Mutations in a minibinder against a DUF86 domain-containing protein

The starting design is a helical minibinder of 77 residues that lays its third and fourth helices against a largely helical face of the target, a DUF86 domain-containing protein from Dethiobacter alkaliphilus. All structures and binding changes described here are computed, not measured.

Target sequence: MVVRYHGAEDFIRDLALFDEVMGDWRRYRETVSLRQLLENRDTRNMVLYSMLITFQSVMRCSHHVIIKNYLPKPGTYEETFLILRKAGLLESSFADKLAGLVSYRQALVNSPQAVDLREIYEVLSNDLQVLELYRVKLEALMKDEE

Starting binder sequence: MKKLIEKYIKKIEELLKDHDEESEEILKEMKEFLEENKDSDDPNAILDGLIAFYEKIYGKKDGDDIFKLILEFGKEA

This is the structural model for those sequences.
Amino acid sequence: MVVRYHGAEDFIRDLALFDEVMGDWRRYRETVSLRQLLENRDTRNMVLYSMLITFQSVMRCSHHVIIKNYLPKPGTYEETFLILRKAGLLESSFADKLAGLVSYRQALVNSPQAVDLREIYEVLSNDLQVLELYRVKLEALMKDEE
Amino acid sequence: MKKLIEKYIKKIEELLKDHDEESEEILKEMKEFLEENKDSDDPNAILDGLIAFYEKIYGKKDGDDIFKLILEFGKEA
């Protein structure tokens, strides 16, 4: 008998938080222009922080999958998706896309003034769909079999 | 699961009636994939296959209908 998985309630909470931050991302995608991102420091900081906490939320949710499947602890955000790919839990190209997306976290933490804001705008504009698909995949991966 | 797959085959057939040639090819491939897997009892494998089609349309203007179809399937599975 497997010891009760204490993380089930934690996963539900982490997933709800992920949904909240995706909602913020969606709102910013719809309301923030490239000009505002380039010229308005307060708006810029708001968007960059929103992305940062979104990537953190992605990692919290993903670690539940790692633990449930007895997989090795990743050393980086990106390695999480390599581990999931190797375990057959994520399709290869999708895992690579997710790894590329979360790799922005390092730059956002270390050198936010040096990030390419035009590239950030492309991420804000286009990559919510990747997060939405991953949200659905996370739920499927954490679903208890029978 | 077969019932859900059949539902989405029909949704693809409706999309095929009104779309451009590039989307038509992707939609036909998706339909064929679902037909080949209509007896599957593994929703995660079906979802993974559908997500792979999303990678073919990522960044393309006409991909919204395909993305929404995949997202809806994933939510219902």
């Amino acid at each position: 008998m497997v010891v009760r998985y204490h993380g089930a309630e934690d996963f539900i909470r982490d997933l709800a938080l992920f949904d909240e931050v995706m909602g913020d991302w969606r709102r910013y995608r719809e309301t923030v222009s490239l000009r505002q991102l380039l010229e308005n420091r307060d708006t810029r900081n708001m968007v960059l922080y929103s992305m940062l906490i979104t990537f953190q939320s992605v990692m919290r949710c993903s670690h539940h999958v790692i633990i449930k499947n007895y997989l090795p602890k990743p050393g980086t955000y990106e390695e999480t998706f390599l581990i999931l790919r190797k375990a057959g839990l994520l399709e290869s190209s999708f895992a690579d896309k997710l790894a590329g997306l979360v790799s922005y976290r390092q730059a956002l933490v270390n050198s936010p003034q040096a990030v390419d804001l035009r590239e950030i705008y492309e991420v804000l504009s286009n990559d919510l769909q990747v997060l939405e698909l991953y949200r659905v995949k996370l739920e499927a991966l954490m679903k208890d079999e029978e | 699961m077969k019932k859900l797959i059949e539902k989405y085959i029909k949704k693809i057939e409706e999309l095929l009636k009104d779309h451009d040639e590039e989307s038509e090819e992707i939609l036909k491939e998706m339909k064929e994939f679902l037909e080949e897997n209509k007896d599957s009892d593994d929703p995660n494998a079906i979802l993974d296959g559908l997500i792979a089609f999303y990678e073919k349309i990522y960044g393309k203007k006409d991909g919204d209908d395909i993305f929404k179809l995949i997202l809806e399937f994933g939510k219902e599975a």

The binder's Ile51 rests on the target's Phe94, while its Tyr54, Phe67 and Ile70 gather around the target's Leu133. Polar contacts reach the target's Lys97, Gln129 and Lys137. Throughout, residues numbered up to 77 are the binder's, and higher numbers are the target's.

The first trial mutates aspartate 48 to asparagine in the third helix, where Asp48 forms a salt bridge with the target's Lys137. According to the prediction, the binder is no better or worse at holding the target, and the starting design remains the running best. Asn48 hydrogen-bonds to the same lysine, so the charge appears dispensable.

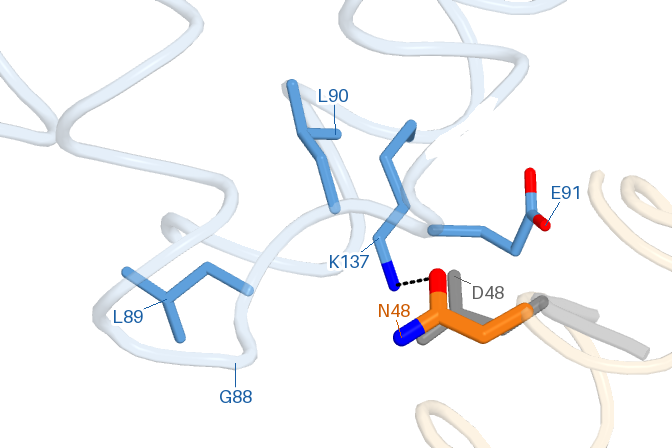
Aspartate 48 to asparagine near the target's Leu89, Leu90 and Lys137, with the old side chain gray, the new one orange and target residues blue. These views use one predicted model apiece and draw its polar contacts as dashes; the text counts only contacts that most of the models share.

Next comes tyrosine 58 to glutamine. This loop tyrosine hydrogen-bonds to the target's Lys97 and Asp127 and lies against Lys97 and Asn126. The mutation is expected to strengthen the complex and is carried forward. Gln58 keeps only the bond to Lys97, but Asn44 gains hydrogen bonds to Lys137 and Ala140, and Leu47 reaches Val136. The smaller side chain may let the binder settle differently, although other contacts with Gln129 are lost.

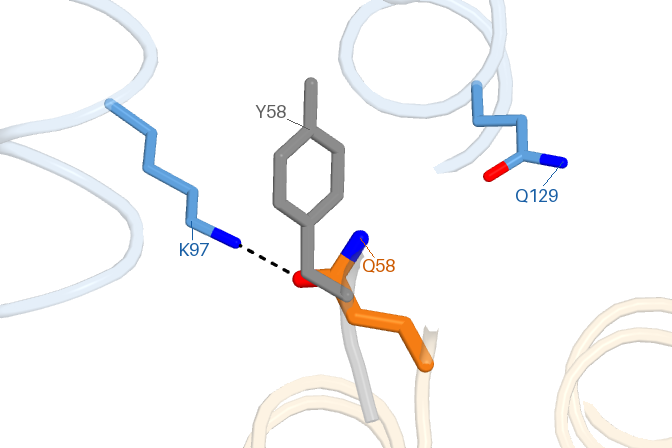
Tyrosine 58 to glutamine beside the target's Lys97 and Gln129, with the old binder laid onto the new pose.

The third trial pairs phenylalanine 67 to tyrosine with isoleucine 70 to alanine, both in the fourth helix. Phe67 covers the target's Gln129, Glu132 and Leu133, and Ile70 also meets Leu133. In this variant, predicted recognition of the target is poorer. Tyr67 keeps the ring's contacts and adds a hydrogen bond to Glu132, whereas Ala70 hardly reaches Leu133. Lost hydrophobic cover is a plausible cause, but the two effects cannot be separated.

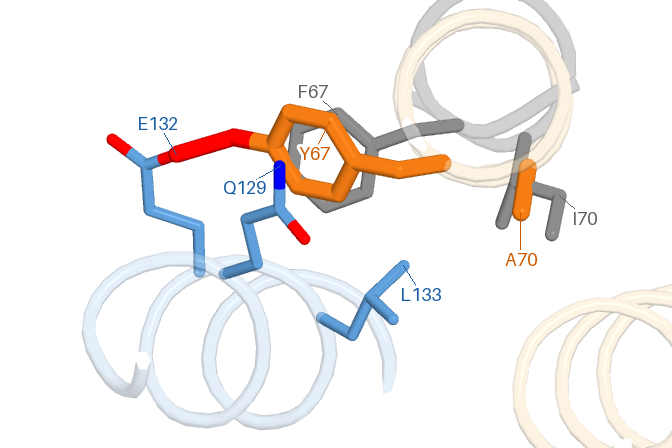
Phenylalanine 67 to tyrosine and isoleucine 70 to alanine, with the target's Gln129, Glu132 and Leu133.

Isoleucine 51 to methionine alters the third-helix residue that rests on the target's Phe94. Applied to this binder, it is predicted to be detrimental to binding. The variant cannot be placed reliably on the target, so no contacts are available to explain the loss.

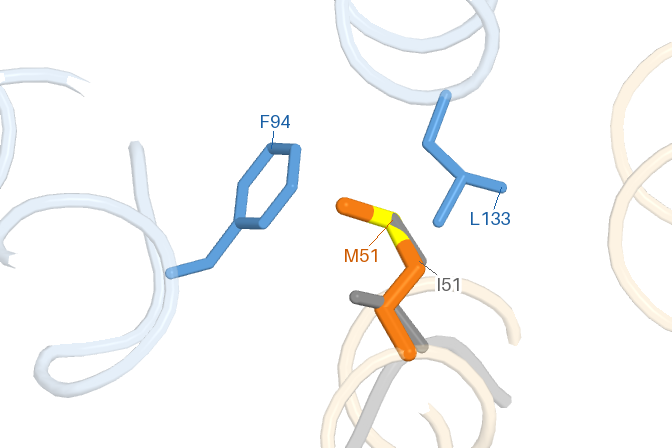
Isoleucine 51 to methionine near the target's Phe94 and Leu133.

Aspartate 48 to asparagine is then tried with Gln58 present, again replacing the salt bridge to Lys137. The prediction has the binder holding the target about as well as the running best, which stands. Asn48 bonds to Lys137 and the backbone of Leu89 and lies against Leu90 and Glu91. Contacts lost by Leu47, Glu55 and Ile70 may offset these additions.

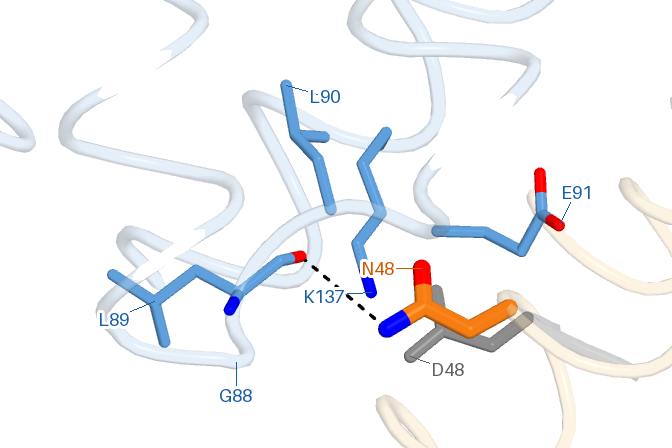
Aspartate 48 to asparagine, with the target's Gly88 to Glu91 and Lys137.

The sixth trial mutates asparagine 44 to leucine in the third helix. Asn44 touches the target's Ala140 and bonds to its backbone, while its own backbone bonds to Lys137. The complex is expected to weaken. Leu44 makes nonpolar contact with Ala140 and Leu141, which apparently fails to make up for the lost hydrogen bonds.

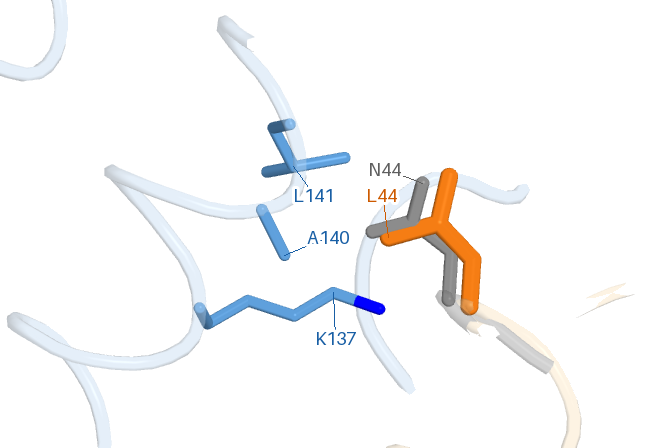
Asparagine 44 to leucine beside the target's Lys137, Ala140 and Leu141.

Glutamate 55 to methionine follows, also in the third helix. In the running best, Glu55 hydrogen-bonds to the target's Ser93 and leans on Ser93 and Phe94. Predicted recognition is far better in this variant, which becomes the running best. Met55 lies against Phe94 and Lys97, and Gln58 gains bonds to Asp127 and the backbone of Asn126, though Asn44 loses its contacts. An aromatic ring and the hydrocarbon stem of a lysine probably suit a flexible nonpolar side chain better than a carboxylate, which is costly to remove from water.

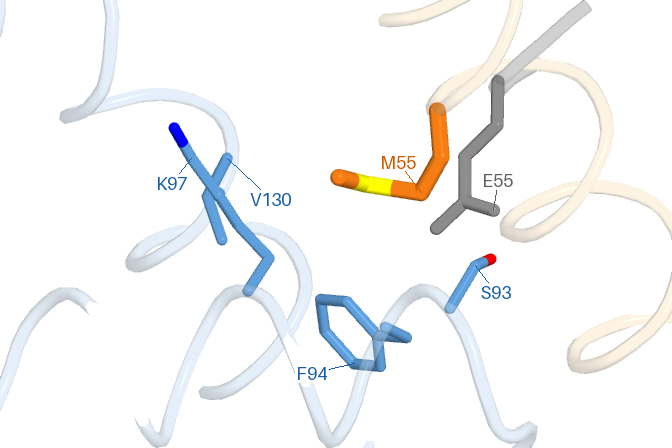
Glutamate 55 to methionine among the target's Ser93, Phe94, Lys97 and Val130.

The eighth trial, phenylalanine 67 to lysine, replaces the ring that spans the target's Gln129, Glu132 and Leu133. It is predicted to be highly detrimental to binding. Lys67 touches only Gln129 and forms no salt bridge with Glu132, while Ile70 loses Leu133 and Asp64 loses its bond to Gln129. A slender, charged chain seems a poor cover for this broad patch.

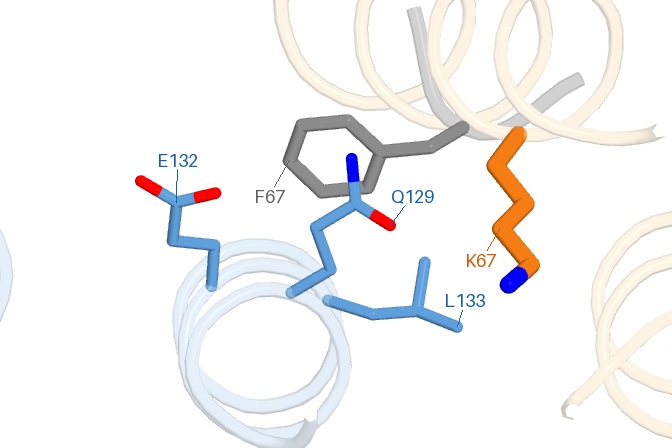
Phenylalanine 67 to lysine, with the target's Gln129, Glu132 and Leu133.

Asparagine 44 to aspartate is then combined with phenylalanine 67 to leucine. Asn44 now only grazes the target's Lys137 and Ala140, while Phe67 has its usual contacts. According to the prediction, the pair makes the binder much worse at holding the target. Asp44 remains peripheral, Leu67 misses Glu132, and both Tyr54 and Asp64 lose their bonds to Gln129. The missing ring is the likelier cause, though the added charge may contribute.

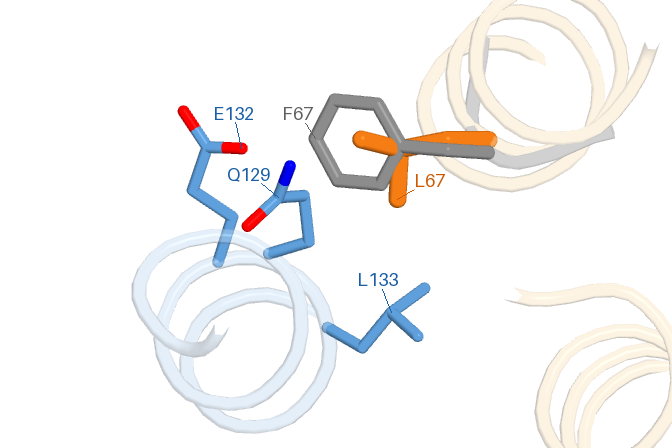
Phenylalanine 67 to leucine beside the target's Gln129, Glu132 and Leu133.

The tenth trial joins isoleucine 51 to tryptophan with phenylalanine 67 to alanine, changing the residues that meet the target's Phe94 and the patch around Leu133. These mutations are expected to weaken the complex greatly. No dependable binding arrangement emerges, so crowding by tryptophan and a gap left by alanine are only conjectures.

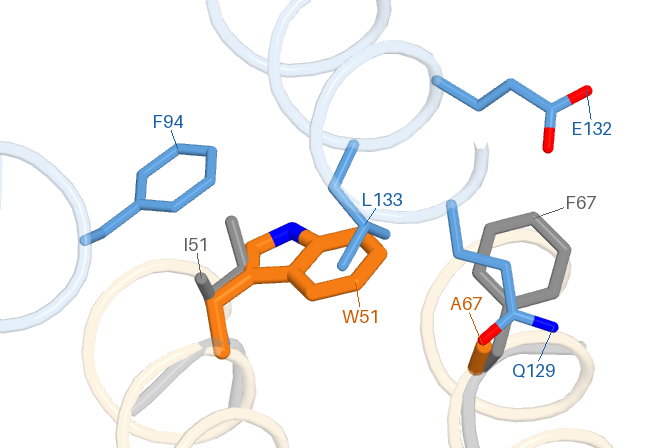
Isoleucine 51 to tryptophan and phenylalanine 67 to alanine near the target's Phe94 and Leu133, with the variant laid onto the earlier design's pose.

Tyrosine 54 to phenylalanine removes a hydroxyl from the third helix. Tyr54 hydrogen-bonds to the target's Gln129 and sets its ring against Gln129 and Leu133. Predicted recognition is intact, and the running best stays. Phe54 preserves the ring contacts, which suggests that they matter more than the hydrogen bond.

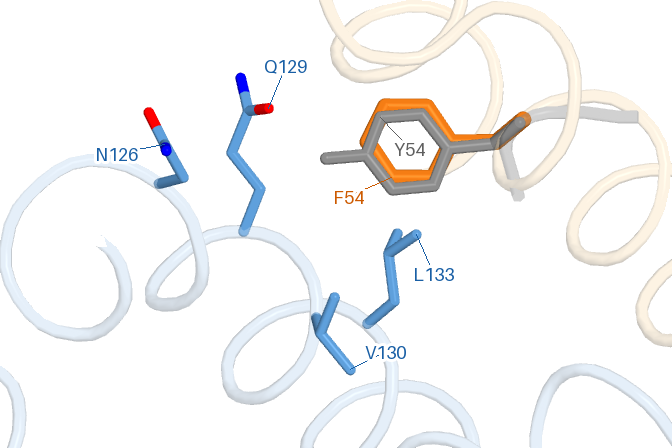
Tyrosine 54 to phenylalanine among the target's Asn126, Gln129, Val130 and Leu133.

Next, aspartate 64 to leucine accompanies phenylalanine 67 to leucine. Asp64, in the fourth helix, bonds to the target's Gln129, which Phe67 touches along with Glu132 and Leu133. The pair is predicted to be very detrimental to binding. Leu64 scarcely meets Gln129, Leu67 misses Glu132, and Tyr54 also lets go of Gln129. Added hydrophobicity does not seem to replace the ring and the hydrogen bonds.

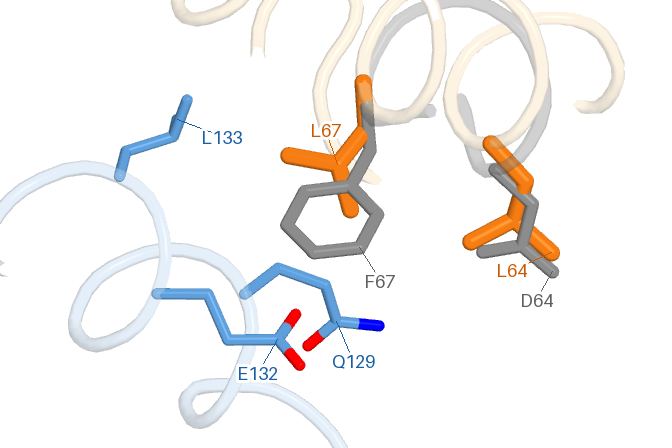
Aspartate 64 to leucine and phenylalanine 67 to leucine, with the target's Gln129, Glu132 and Leu133.

Aspartate 18 to asparagine changes a loop residue with no lasting target contact. The prediction leaves the binder no better or worse at holding the target, and the mutation is not kept. Asn18 likewise stays clear of the interface, which probably explains the indifference.

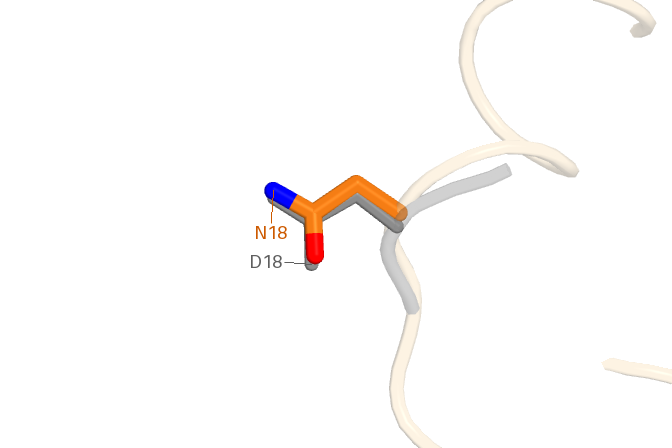
Aspartate 18 to asparagine, with no target residue close enough to be drawn.

The fourteenth trial makes aspartate 64 to alanine and phenylalanine 67 to isoleucine, replacing the hydrogen-bond partner of the target's Gln129 and the ring beside it. The complex is expected to be far weaker. Ala64 is almost out of reach of Gln129, and Ile67 touches Gln129 and Leu133 but not Glu132. The resemblance to the leucine variants points to the ring, without isolating it.

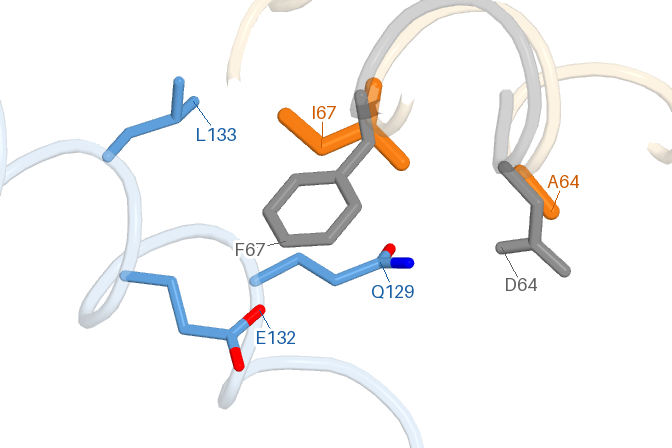
Aspartate 64 to alanine and phenylalanine 67 to isoleucine, with the target's Gln129, Glu132 and Leu133.

Aspartate 48 to asparagine is now paired with alanine 77 to isoleucine. Asp48 has its salt bridge to the target's Lys137, and the C-terminal Ala77 just brushes Lys143. Predicted recognition is better, and both mutations enter the running best. Asn48 bonds to Lys137 and the backbone of Leu89 and touches Leu90. Ile77 rests on Ala140 and bonds through its backbone to Lys143. Since Asn48 alone is neutral in earlier designs, the larger terminal residue may be responsible, but it is not tested separately.

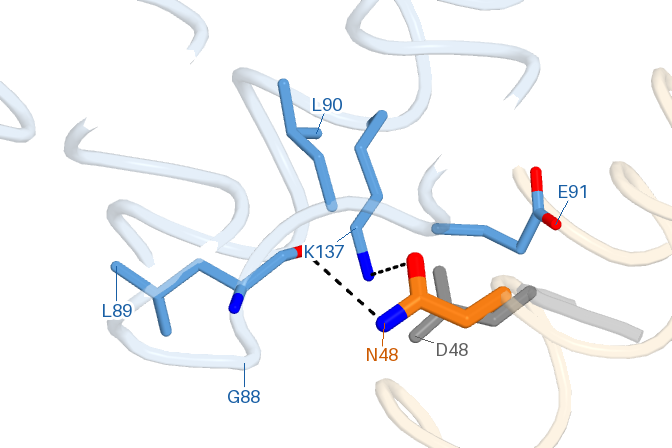
Aspartate 48 to asparagine near the target's Leu89, Leu90, Glu91 and Lys137.

Tyrosine 54 to phenylalanine is tried on this design, where Tyr54 still bonds to the target's Gln129 and touches Leu133. It is predicted to be neutral for binding and is not adopted. Phe54 lies against both residues, again suggesting that the hydroxyl is optional.

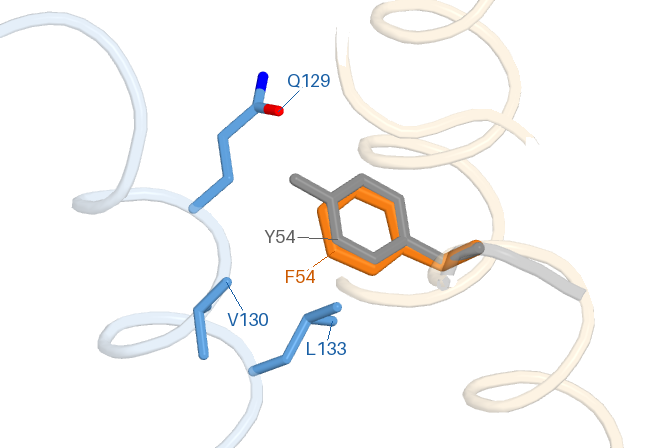
Tyrosine 54 to phenylalanine beside the target's Gln129, Val130 and Leu133.

Isoleucine 46 to valine is then combined with isoleucine 51 to methionine, both in the third helix. Ile46 has no persistent target contact, and Ile51 sits on Phe94. According to the prediction, the binder holds the target about equally well, so the running best stands. Val46 stays off the interface, and Met51 touches Phe94 and Lys137. Given its earlier loss, methionine's fit here seems to depend on the surrounding sequence.

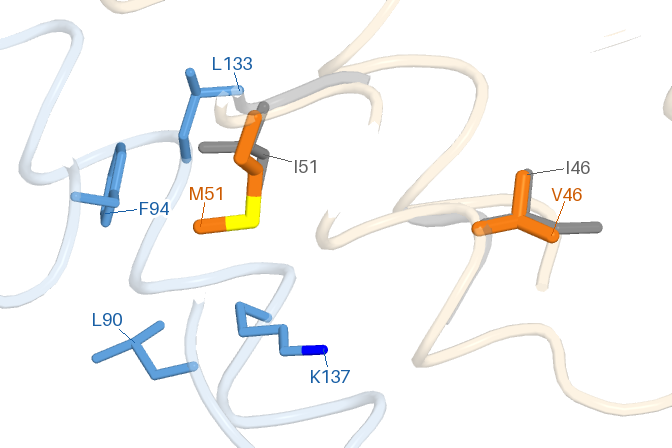
Isoleucine 46 to valine and isoleucine 51 to methionine, with the target's Leu90, Phe94, Leu133 and Lys137.

The best design overall carries tyrosine 58 to glutamine, glutamate 55 to methionine, aspartate 48 to asparagine and alanine 77 to isoleucine. It is predicted to bind far better than the starting design, with a confidently modelled interface.

Final binder sequence: MKKLIEKYIKKIEELLKDHDEESEEILKEMKEFLEENKDSDDPNAILNGLIAFYMKIQGKKDGDDIFKLILEFGKEI

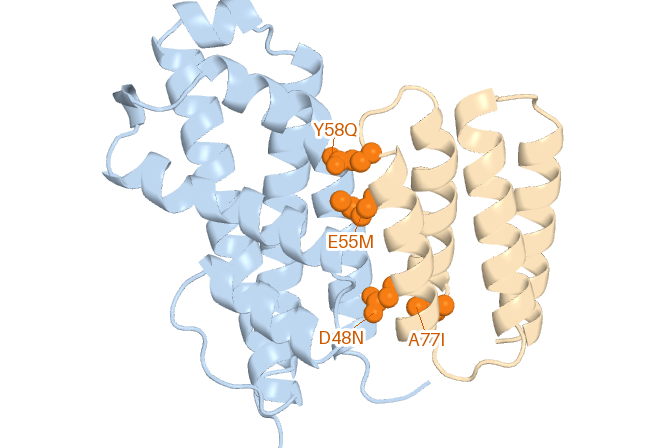
The final complex, with the target pale blue, the binder pale orange and the side chains that differ from the start as orange spheres.

The predictions favor a binder that covers the target's Phe94 and Leu133 with nonpolar side chains. Near Phe94, they prefer methionine to glutamate at binder position 55 and support isoleucine at 51, where methionine is tolerated only in one setting. Near Leu133, they favor phenylalanine at 67, with either tyrosine or phenylalanine at 54. Ile70 and Asp64 are worth retaining, although neither is tested alone.

At the edges, the predictions favor glutamine over tyrosine at 58, accept aspartate or asparagine at 48, and support isoleucine at 77 in company with Asn48. They argue against leucine at 44, tryptophan at 51 paired with alanine at 67, and above all giving up Phe67, since every variant without its aromatic ring is predicted to bind far worse.